# Mutating a minibinder against a bacterial thioredoxin

The target is a thiol-disulfide isomerase/thioredoxin from Gammaproteobacteria.

Target sequence: MKPALPAAILIAAMLCPVSQAEDAATWRIVNFWSEWCAPCRKEIPMLNALSRSLEPLGISVVGVNFDEDPRAVTLEIAARLGIAFPTLTGDEVAALNLRPPEAMPTTVILTPANDVAARLVGLQDEEAIMTQLARLGLPIAATSSRQP

Starting binder sequence: NERIRRRYRDIVEHLARMEISGEARRRSFELLDRTVEAFDDGDLDAARDAAVELDYVLHNLGTPDAARLMAMLYFYFRDRGREVRRRQQ

Here is the predicted structure of the unmutated complex.
């Protein structure tokens, strides 16, 4: 008899999540920055480190150039400032439909559904951001900065 | 434009009133003037270099007054930078 039919279906059904929601489960820390913003520069090393440490936890760090420079100019400025996390394109920023910040820097924490979960105005440090992530119920206990 | 001129005036008035040494005030005004001149010339690289140096001077003062001036400068520099880029586009 013909045994081949069930095996092909089972293999296709066992493929991992077809949700294609790879980024749909990603929380985002959105940092608004400007080349003219002095305190923004002070945050960059901390944000670079957070980008690396939070990525395995499904939390990404992304930047927004508040000055809305052309893409090539934005990337050159980001490199000069030592920004190691991605900077969103103008189209990506528009799609977020966020109210423009009134002070710089501003850091927004977005849920995977792109709802604003927190808005942090002014210069932040790692502890301030991690406290917000913990308050939001994110499982961040694995970071190295928790210890005294 | 009117908003840009008002922001500049407020910056100058704030810098003039800060309780800082005469040398720090003179250096800060010199760097502000250099930044403005670079914007007027459309030289955004020169403007950024002077603005960063001014930021360094004000940051080293470490006072709330200096931090407030740095915040005022950001909005002025952003408006001037946008103005220059708009003319070059």

All structures and effects on binding here are computed predictions, presumably reasonable but not measured.

## Step 1: Tyr56Asp and Arg82Gln

Binder Tyr56, on helix 3, has no stable partner, while Arg82, on helix 4, grazes target Phe66 and Asp67. For the variant with Tyr56Asp and Arg82Gln, predicted binding improves.

Asp56 forms a salt bridge with target Lys42, and Gln82 hydrogen-bonds to the backbone of target Asp67. Either pairing could explain the gain. Both mutations pass into the parent, the best design so far and the basis of the next step.

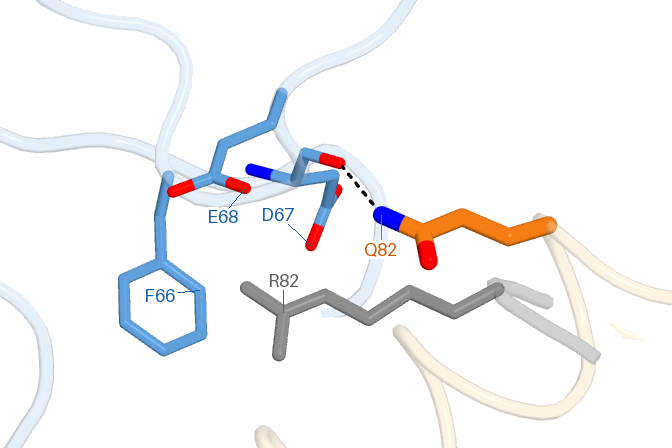
Arg82Gln, with the old side chain in gray, the new one in orange, and target Phe66, Asp67 and Glu68 in blue. Only one of the repeated predictions is pictured each time, with dashes for its possible hydrogen bonds; the text counts only contacts that most of the models share.

## Step 2: Tyr74Lys

On binder helix 4, Tyr74 rests against target Cys37 and Met104. Tyr74Lys is predicted to improve binding.

Lys74 lies against target Phe66 and Met104, and binder Val52 replaces Arg48 in packing against target Arg41. Lysine's flexible hydrocarbon stem may fit these nonpolar loop residues better than a rigid ring does. The mutation is kept.

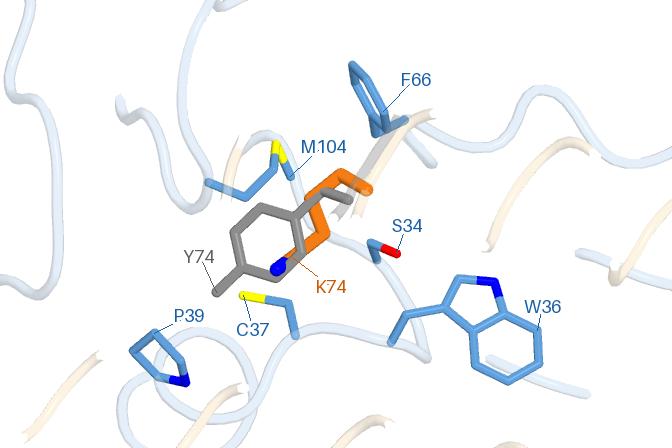
Tyr74Lys beside target Trp36, Cys37, Phe66 and Met104.

## Step 3: Asp55Asn

Asp55, on binder helix 3, touches target Ala38 and hydrogen-bonds to its backbone. Asp55Asn is expected to make the binder much less potent than the parent.

Asn55 bonds to the backbone of target Trp36 instead, and binder Ala51 and Asp56 lose contact with target Trp36 and Ala38, respectively. The amide adds a hydrogen-bond donor, and the switch of partner may unsettle the helix. The parent keeps Asp55.

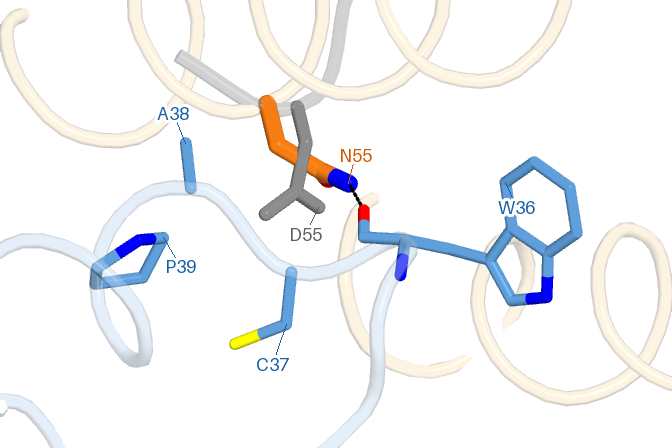
Asp55Asn beside target Trp36, Cys37, Ala38 and Pro39.

## Step 4: Gly81Gln

Gly81, on binder helix 4, only brushes target Trp36. The Gly81Gln variant binds far worse in the prediction.

Gln81 hydrogen-bonds to target Trp36 and Asp69, but binder Arg85 loses target Glu35 and Val73, and binder Gln82 loses its backbone bond. The added side chain seems to displace neighbors worth more than its own contacts. Glycine stays.

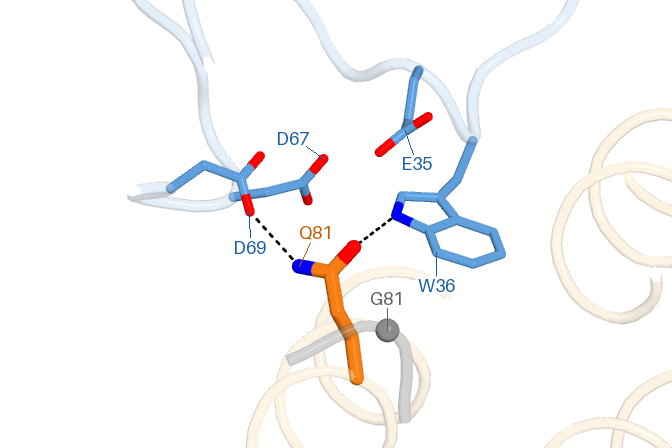
Gly81Gln among target Glu35, Trp36, Asp67 and Asp69.

## Step 5: Asp56Tyr and Phe75Lys

Binder Asp56 touches target Ala38 and pairs with Lys42, while Phe75, on binder helix 4, leans on target Phe66. With Asp56Tyr and Phe75Lys, modelled association is strongly disfavored relative to the parent.

Tyr56 hardly reaches target Ala38, and Lys75 finds no lasting partner. A salt bridge and a hydrophobic contact vanish together, so either loss could be responsible. Neither mutation is kept.

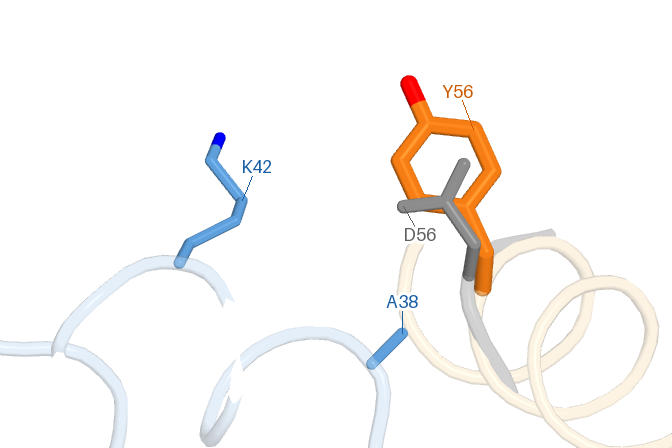
Asp56Tyr near target Ala38 and Lys42.

## Step 6: Phe77Ile

Phe77, on binder helix 4, sits against target Trp36. For Phe77Ile, the computed verdict is that binding is strongly destabilized.

Ile77 still reaches the tryptophan, but binder Ala51 no longer does, and binder His59 leaves target Leu123. A shorter, branched side chain probably cannot reproduce the broad surface of the ring. The parent is unchanged.

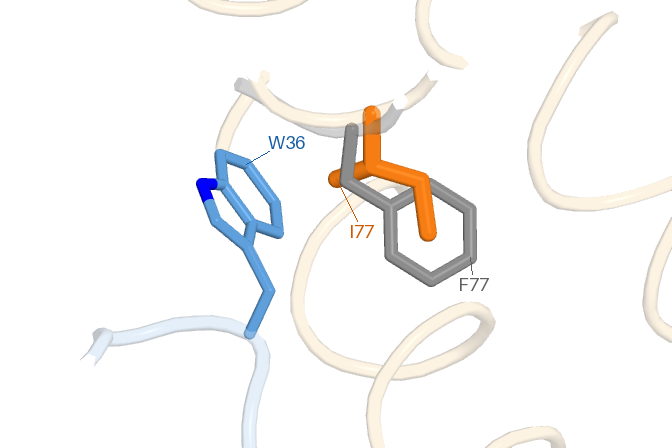
Phe77Ile next to target Trp36.

## Step 7: Phe75Gln

This mutation changes only binder Phe75, the partner of target Phe66. For the Phe75Gln variant, predicted binding deteriorates sharply.

Gln75 makes no persistent contact, and binder Arg78 stops packing against target Phe66. A salt bridge appears between binder Asp45 and target Arg80, while that between binder Arg85 and target Asp69 breaks. Position 75 appears to need a hydrophobic side chain, and phenylalanine remains.

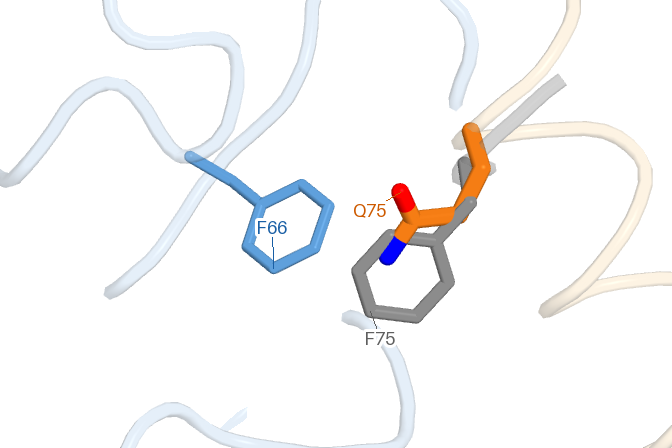
Phe75Gln next to target Phe66.

## Step 8: Ala51Val

The methyl group of Ala51, on binder helix 3, meets target Trp36. Ala51Val is predicted to impair binding.

Val51 retains that contact and binder Leu44 joins it, but binder Val52 loses target Trp36 and Arg41, and binder Asp56 loses target Ala38. The extra bulk may hold this part of the helix away from the target. Alanine stays.

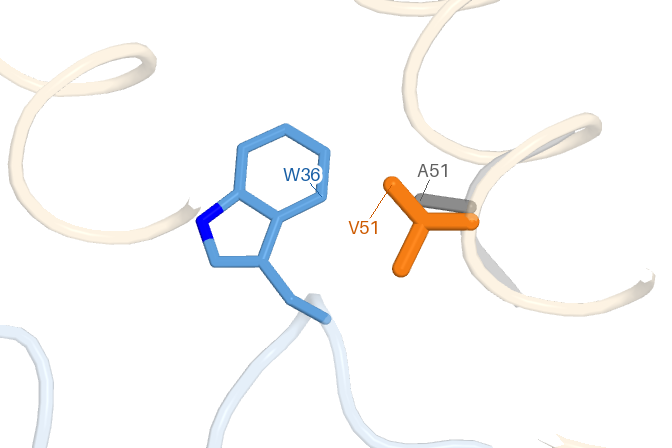
Ala51Val beside target Trp36.

## Step 9: Asp55Glu

Binder Asp55 sits against target Ala38, bonded to its backbone. Asp55Glu, which keeps the charge and adds a methylene, is expected to leave the binder far less potent than the parent.

Glu55 preserves the hydrogen bond, but binder Ala51 and Val52 part from target Trp36, and binder Asp56 from target Ala38. The longer side chain probably makes its bond at the expense of close packing. It is not adopted.

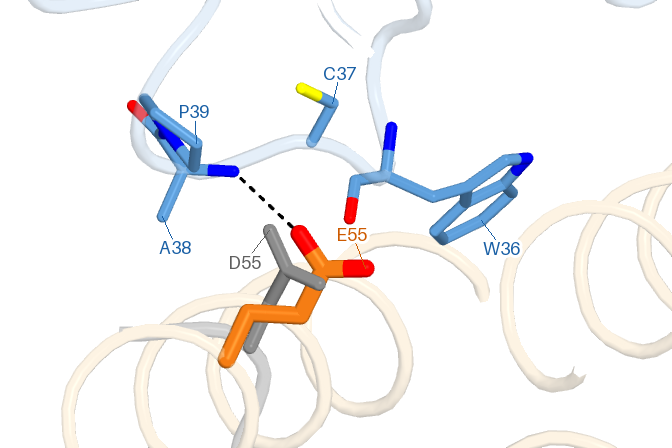
Asp55Glu alongside target Trp36, Cys37, Ala38 and Pro39.

## Step 10: Asp55Thr

The same binder aspartate, with its bond to target Ala38, now becomes a small, neutral residue. The Asp55Thr variant binds better, according to the prediction.

Thr55 hydrogen-bonds to the backbones of both target Trp36 and Ala38, and binder Arg48 gains packing against target Glu35. A hydroxyl can donate and accept at short reach, which may let it bridge partners that Asp, Asn and Glu engage only singly. Thr55 enters the parent.

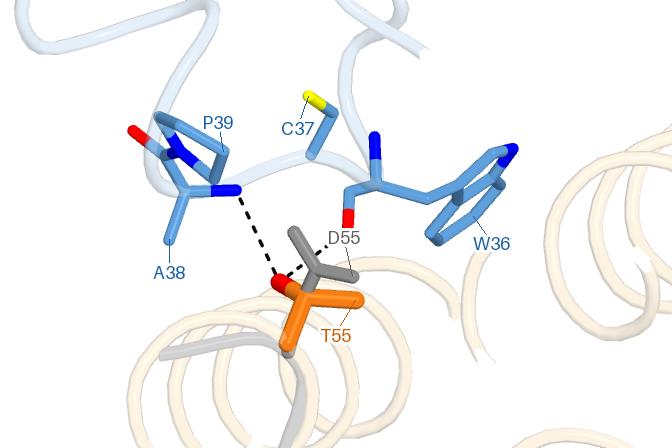
Asp55Thr with target Trp36, Cys37, Ala38 and Pro39.

## Step 11: Phe75Leu

Binder Phe75 still contacts target Phe66. For the binder carrying Phe75Leu, predicted association is on par with the parent.

Leu75 maintains the contact, and binder Lys74 gains packing against target Glu102 and Ala103. Set beside the glutamine result, this suggests that nonpolar surface matters here more than aromaticity. With no clear gain, the parent keeps Phe75.

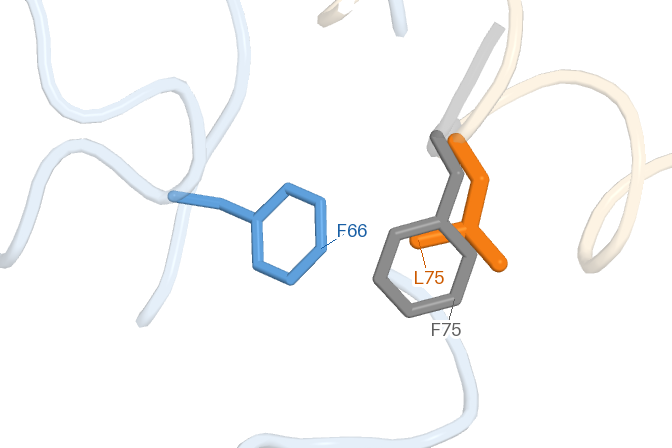
Phe75Leu beside target Phe66.

## Step 12: Ala47Met and Gln82Arg

Ala47, on binder helix 3, skims target Trp36, and binder Gln82 bonds to the backbone of target Asp67. Together, Ala47Met and Gln82Arg are computed to destabilize binding.

Arg82 keeps the backbone bond and pairs with target Glu68, which loses its salt bridge to binder Arg78. Binder Met47 and Leu44 meet target Trp36 as binder Phe39 and Ala51 lose it. Both mutations may compete with existing contacts, and their effects cannot be separated. Neither is kept.

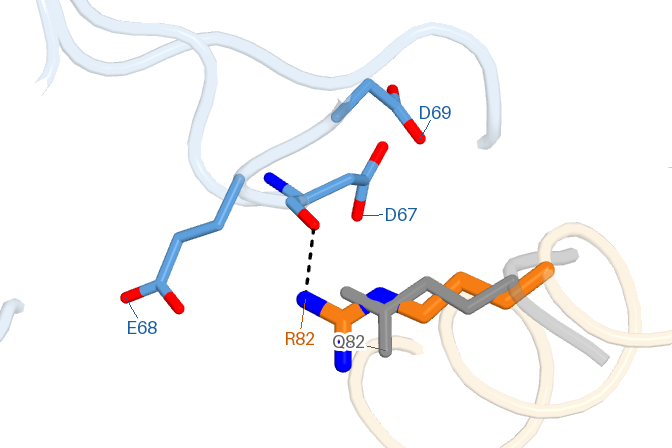
Gln82Arg near target Asp67, Glu68 and Asp69.

## Step 13: Ala51Leu

Binder Ala51, in contact with target Trp36, is replaced by leucine. For the Ala51Leu variant, binding is predicted to deteriorate greatly.

The binder cannot be placed reliably on the target, so its contacts are unknown. Given the milder setback with valine, the likeliest reading is that this space tolerates added bulk poorly. Ala51 stays.

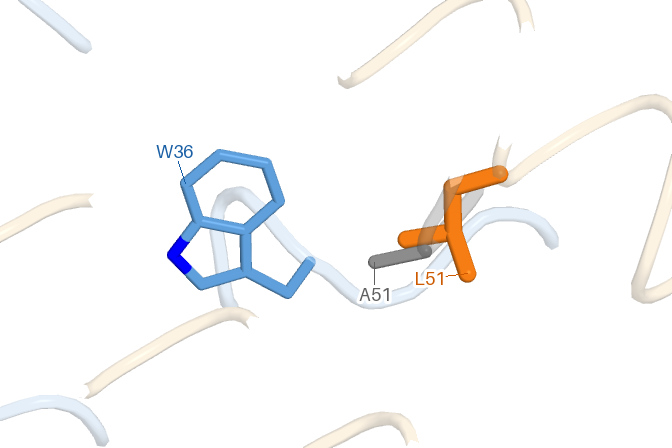
Ala51Leu with target Trp36.

## Step 14: Val52Leu and Arg78Val

Val52, on binder helix 3, touches target Trp36, Ala38 and Arg41. Arg78, on helix 4, lies along target Phe66 and Asp67, bonds to the Phe66 backbone and pairs with Glu68. Val52Leu with Arg78Val severely impairs predicted binding.

No dependable arrangement of the complex emerges. Crowding at position 52, loss of the arginine's polar bonds, or both could be the cause. The parent stands.

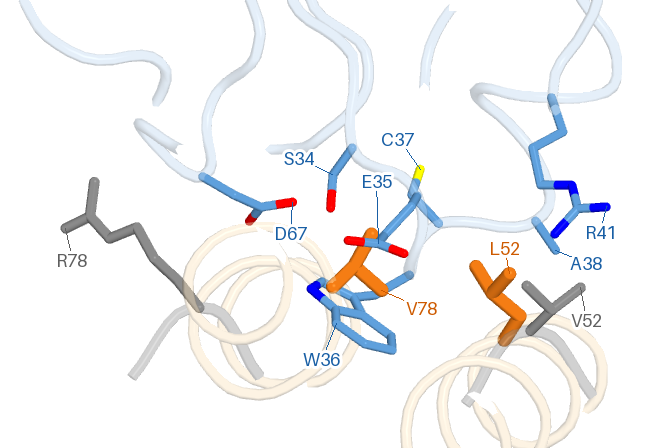
Val52Leu and Arg78Val, overlaid on the parent's pose, with target Trp36, Ala38, Arg41 and Asp67.

## Step 15: Gln82Lys

Binder Gln82 hydrogen-bonds to the backbone of target Asp67, in an acidic loop. Gln82Lys is expected to leave the binder about as potent as the parent.

Lys82 gives up that bond for packing and a salt bridge with target Glu68. The trade seems roughly even, suggesting that this position has more than one way to engage the loop. Gln82 is retained.

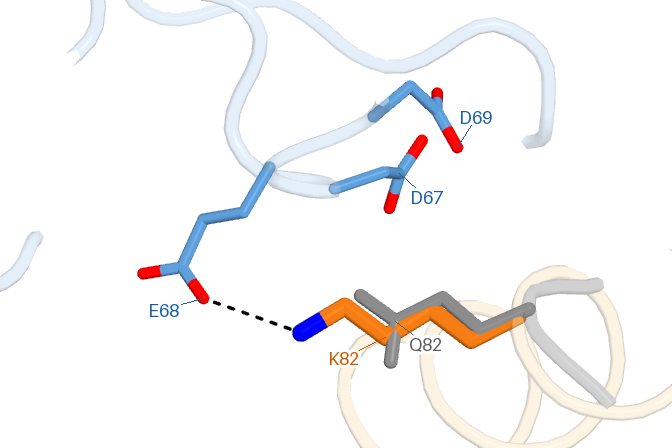
Gln82Lys beside target Asp67, Glu68 and Asp69.

## Step 16: Phe75Tyr and Gly81Glu

Binder Phe75 rests on target Phe66, and binder Gly81 lies just within reach of target Trp36. The variant with Phe75Tyr and Gly81Glu binds far worse, as modelled.

Tyr75 keeps its partner. Glu81 presses on target Trp36 but brings negative charge near target Glu35 and Asp69, and binder Arg85 loses target Glu35 and Val73. The resemblance to Gly81Gln points toward position 81, although tyrosine may contribute. Both mutations are dropped.

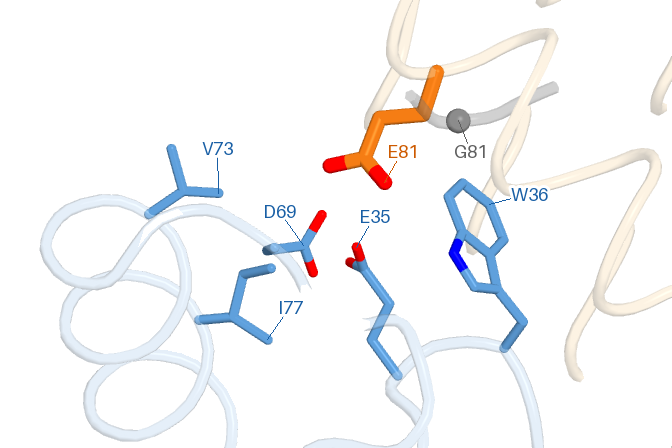
Gly81Glu among target Glu35, Trp36, Asp69 and Val73.

## Step 17: Lys74Arg and Arg78Leu

Binder Lys74 contacts target Phe66 and Met104 and bonds to the Glu102 backbone, while binder Arg78 holds the target loop from Phe66 to Glu68. With Lys74Arg and Arg78Leu, computed association is heavily disfavored relative to the parent.

The placement is too uncertain for contacts to explain this. Leucine cannot make arginine's polar bonds, and the broader Arg74 might also fit poorly. Neither is carried forward.

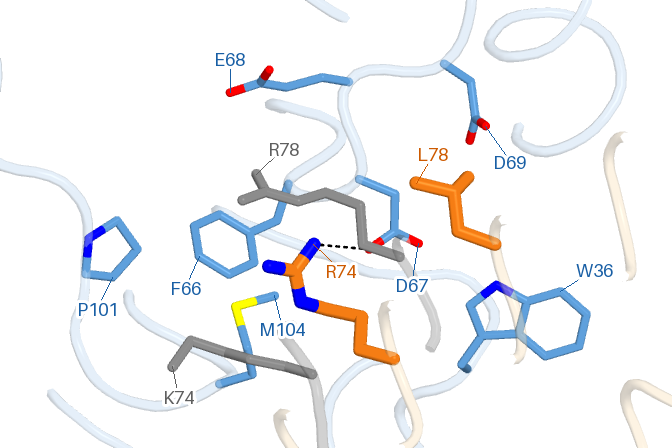
Lys74Arg and Arg78Leu with target Phe66, Asp67, Glu68 and Met104.

## Step 18: Arg78Val

Binder Arg78, the partner of target Phe66, Asp67 and Glu68, is now changed alone. The predicted verdict on Arg78Val is strongly destabilizing for binding.

Val78 reaches only target Asp67, and a new hydrogen bond from binder Gln82 to target Asp69 apparently cannot compensate. Arginine's length and charged tip probably both matter. This mutation could suffice to explain step 14, leaving the effect of Val52Leu unknown. Arg78 stays.

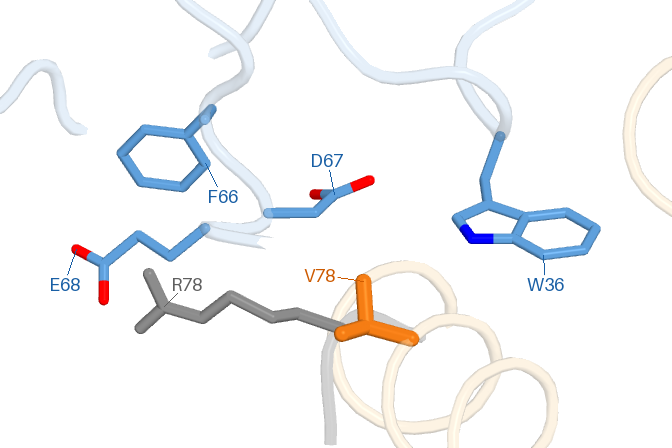
Arg78Val near target Trp36, Phe66, Asp67 and Glu68.

## The best design and what the target favors

The best design is the variant from step 10, carrying Asp55Thr, Tyr56Asp, Tyr74Lys and Arg82Gln. It is predicted to bind far better than the start, with a confidently modelled interface.

Final binder sequence: NERIRRRYRDIVEHLARMEISGEARRRSFELLDRTVEAFDDGDLDAARDAAVELTDVLHNLGTPDAARLMAMLKFYFRDRGQEVRRRQQ

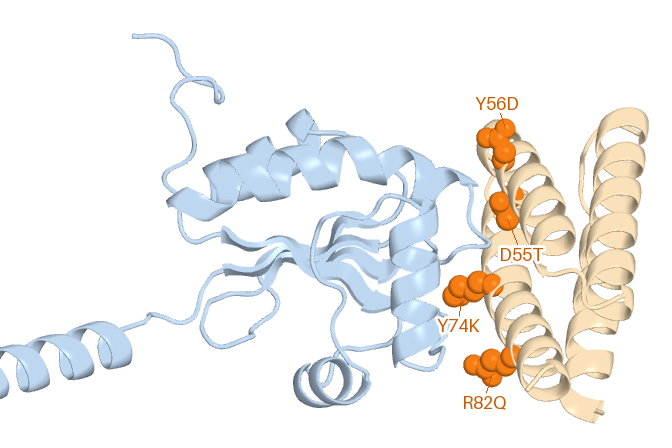
The final complex, with the target in pale blue, the binder in pale orange and the side chains that differ from the start as orange spheres.

The predictions favor a snug enclosure of target Trp36 by binder Phe39, Arg48, Ala51, Val52 and Phe77, with a small side chain at 51 and an aromatic ring at 77. Nearby, they favor the short hydroxyl-bearing Thr55 for the backbone of target Trp36 and Ala38. Binder Asp56 pairs with target Lys42, although its contribution is never isolated.

Around target Phe66, the preferred binder has lysine at 74, a hydrophobic phenylalanine or leucine at 75, and arginine at 78. The target's acidic residues are met by binder Arg48, Arg78 and Arg85, while glutamine and lysine serve about equally at 82.

The predictions disfavor added bulk at binder position 51, isoleucine at 77, asparagine or glutamate at 55, a strongly polar residue at 75 and a short nonpolar one at 78. They also favor leaving 81 as glycine, where a larger side chain gains contacts of its own but appears to cost its neighbors theirs.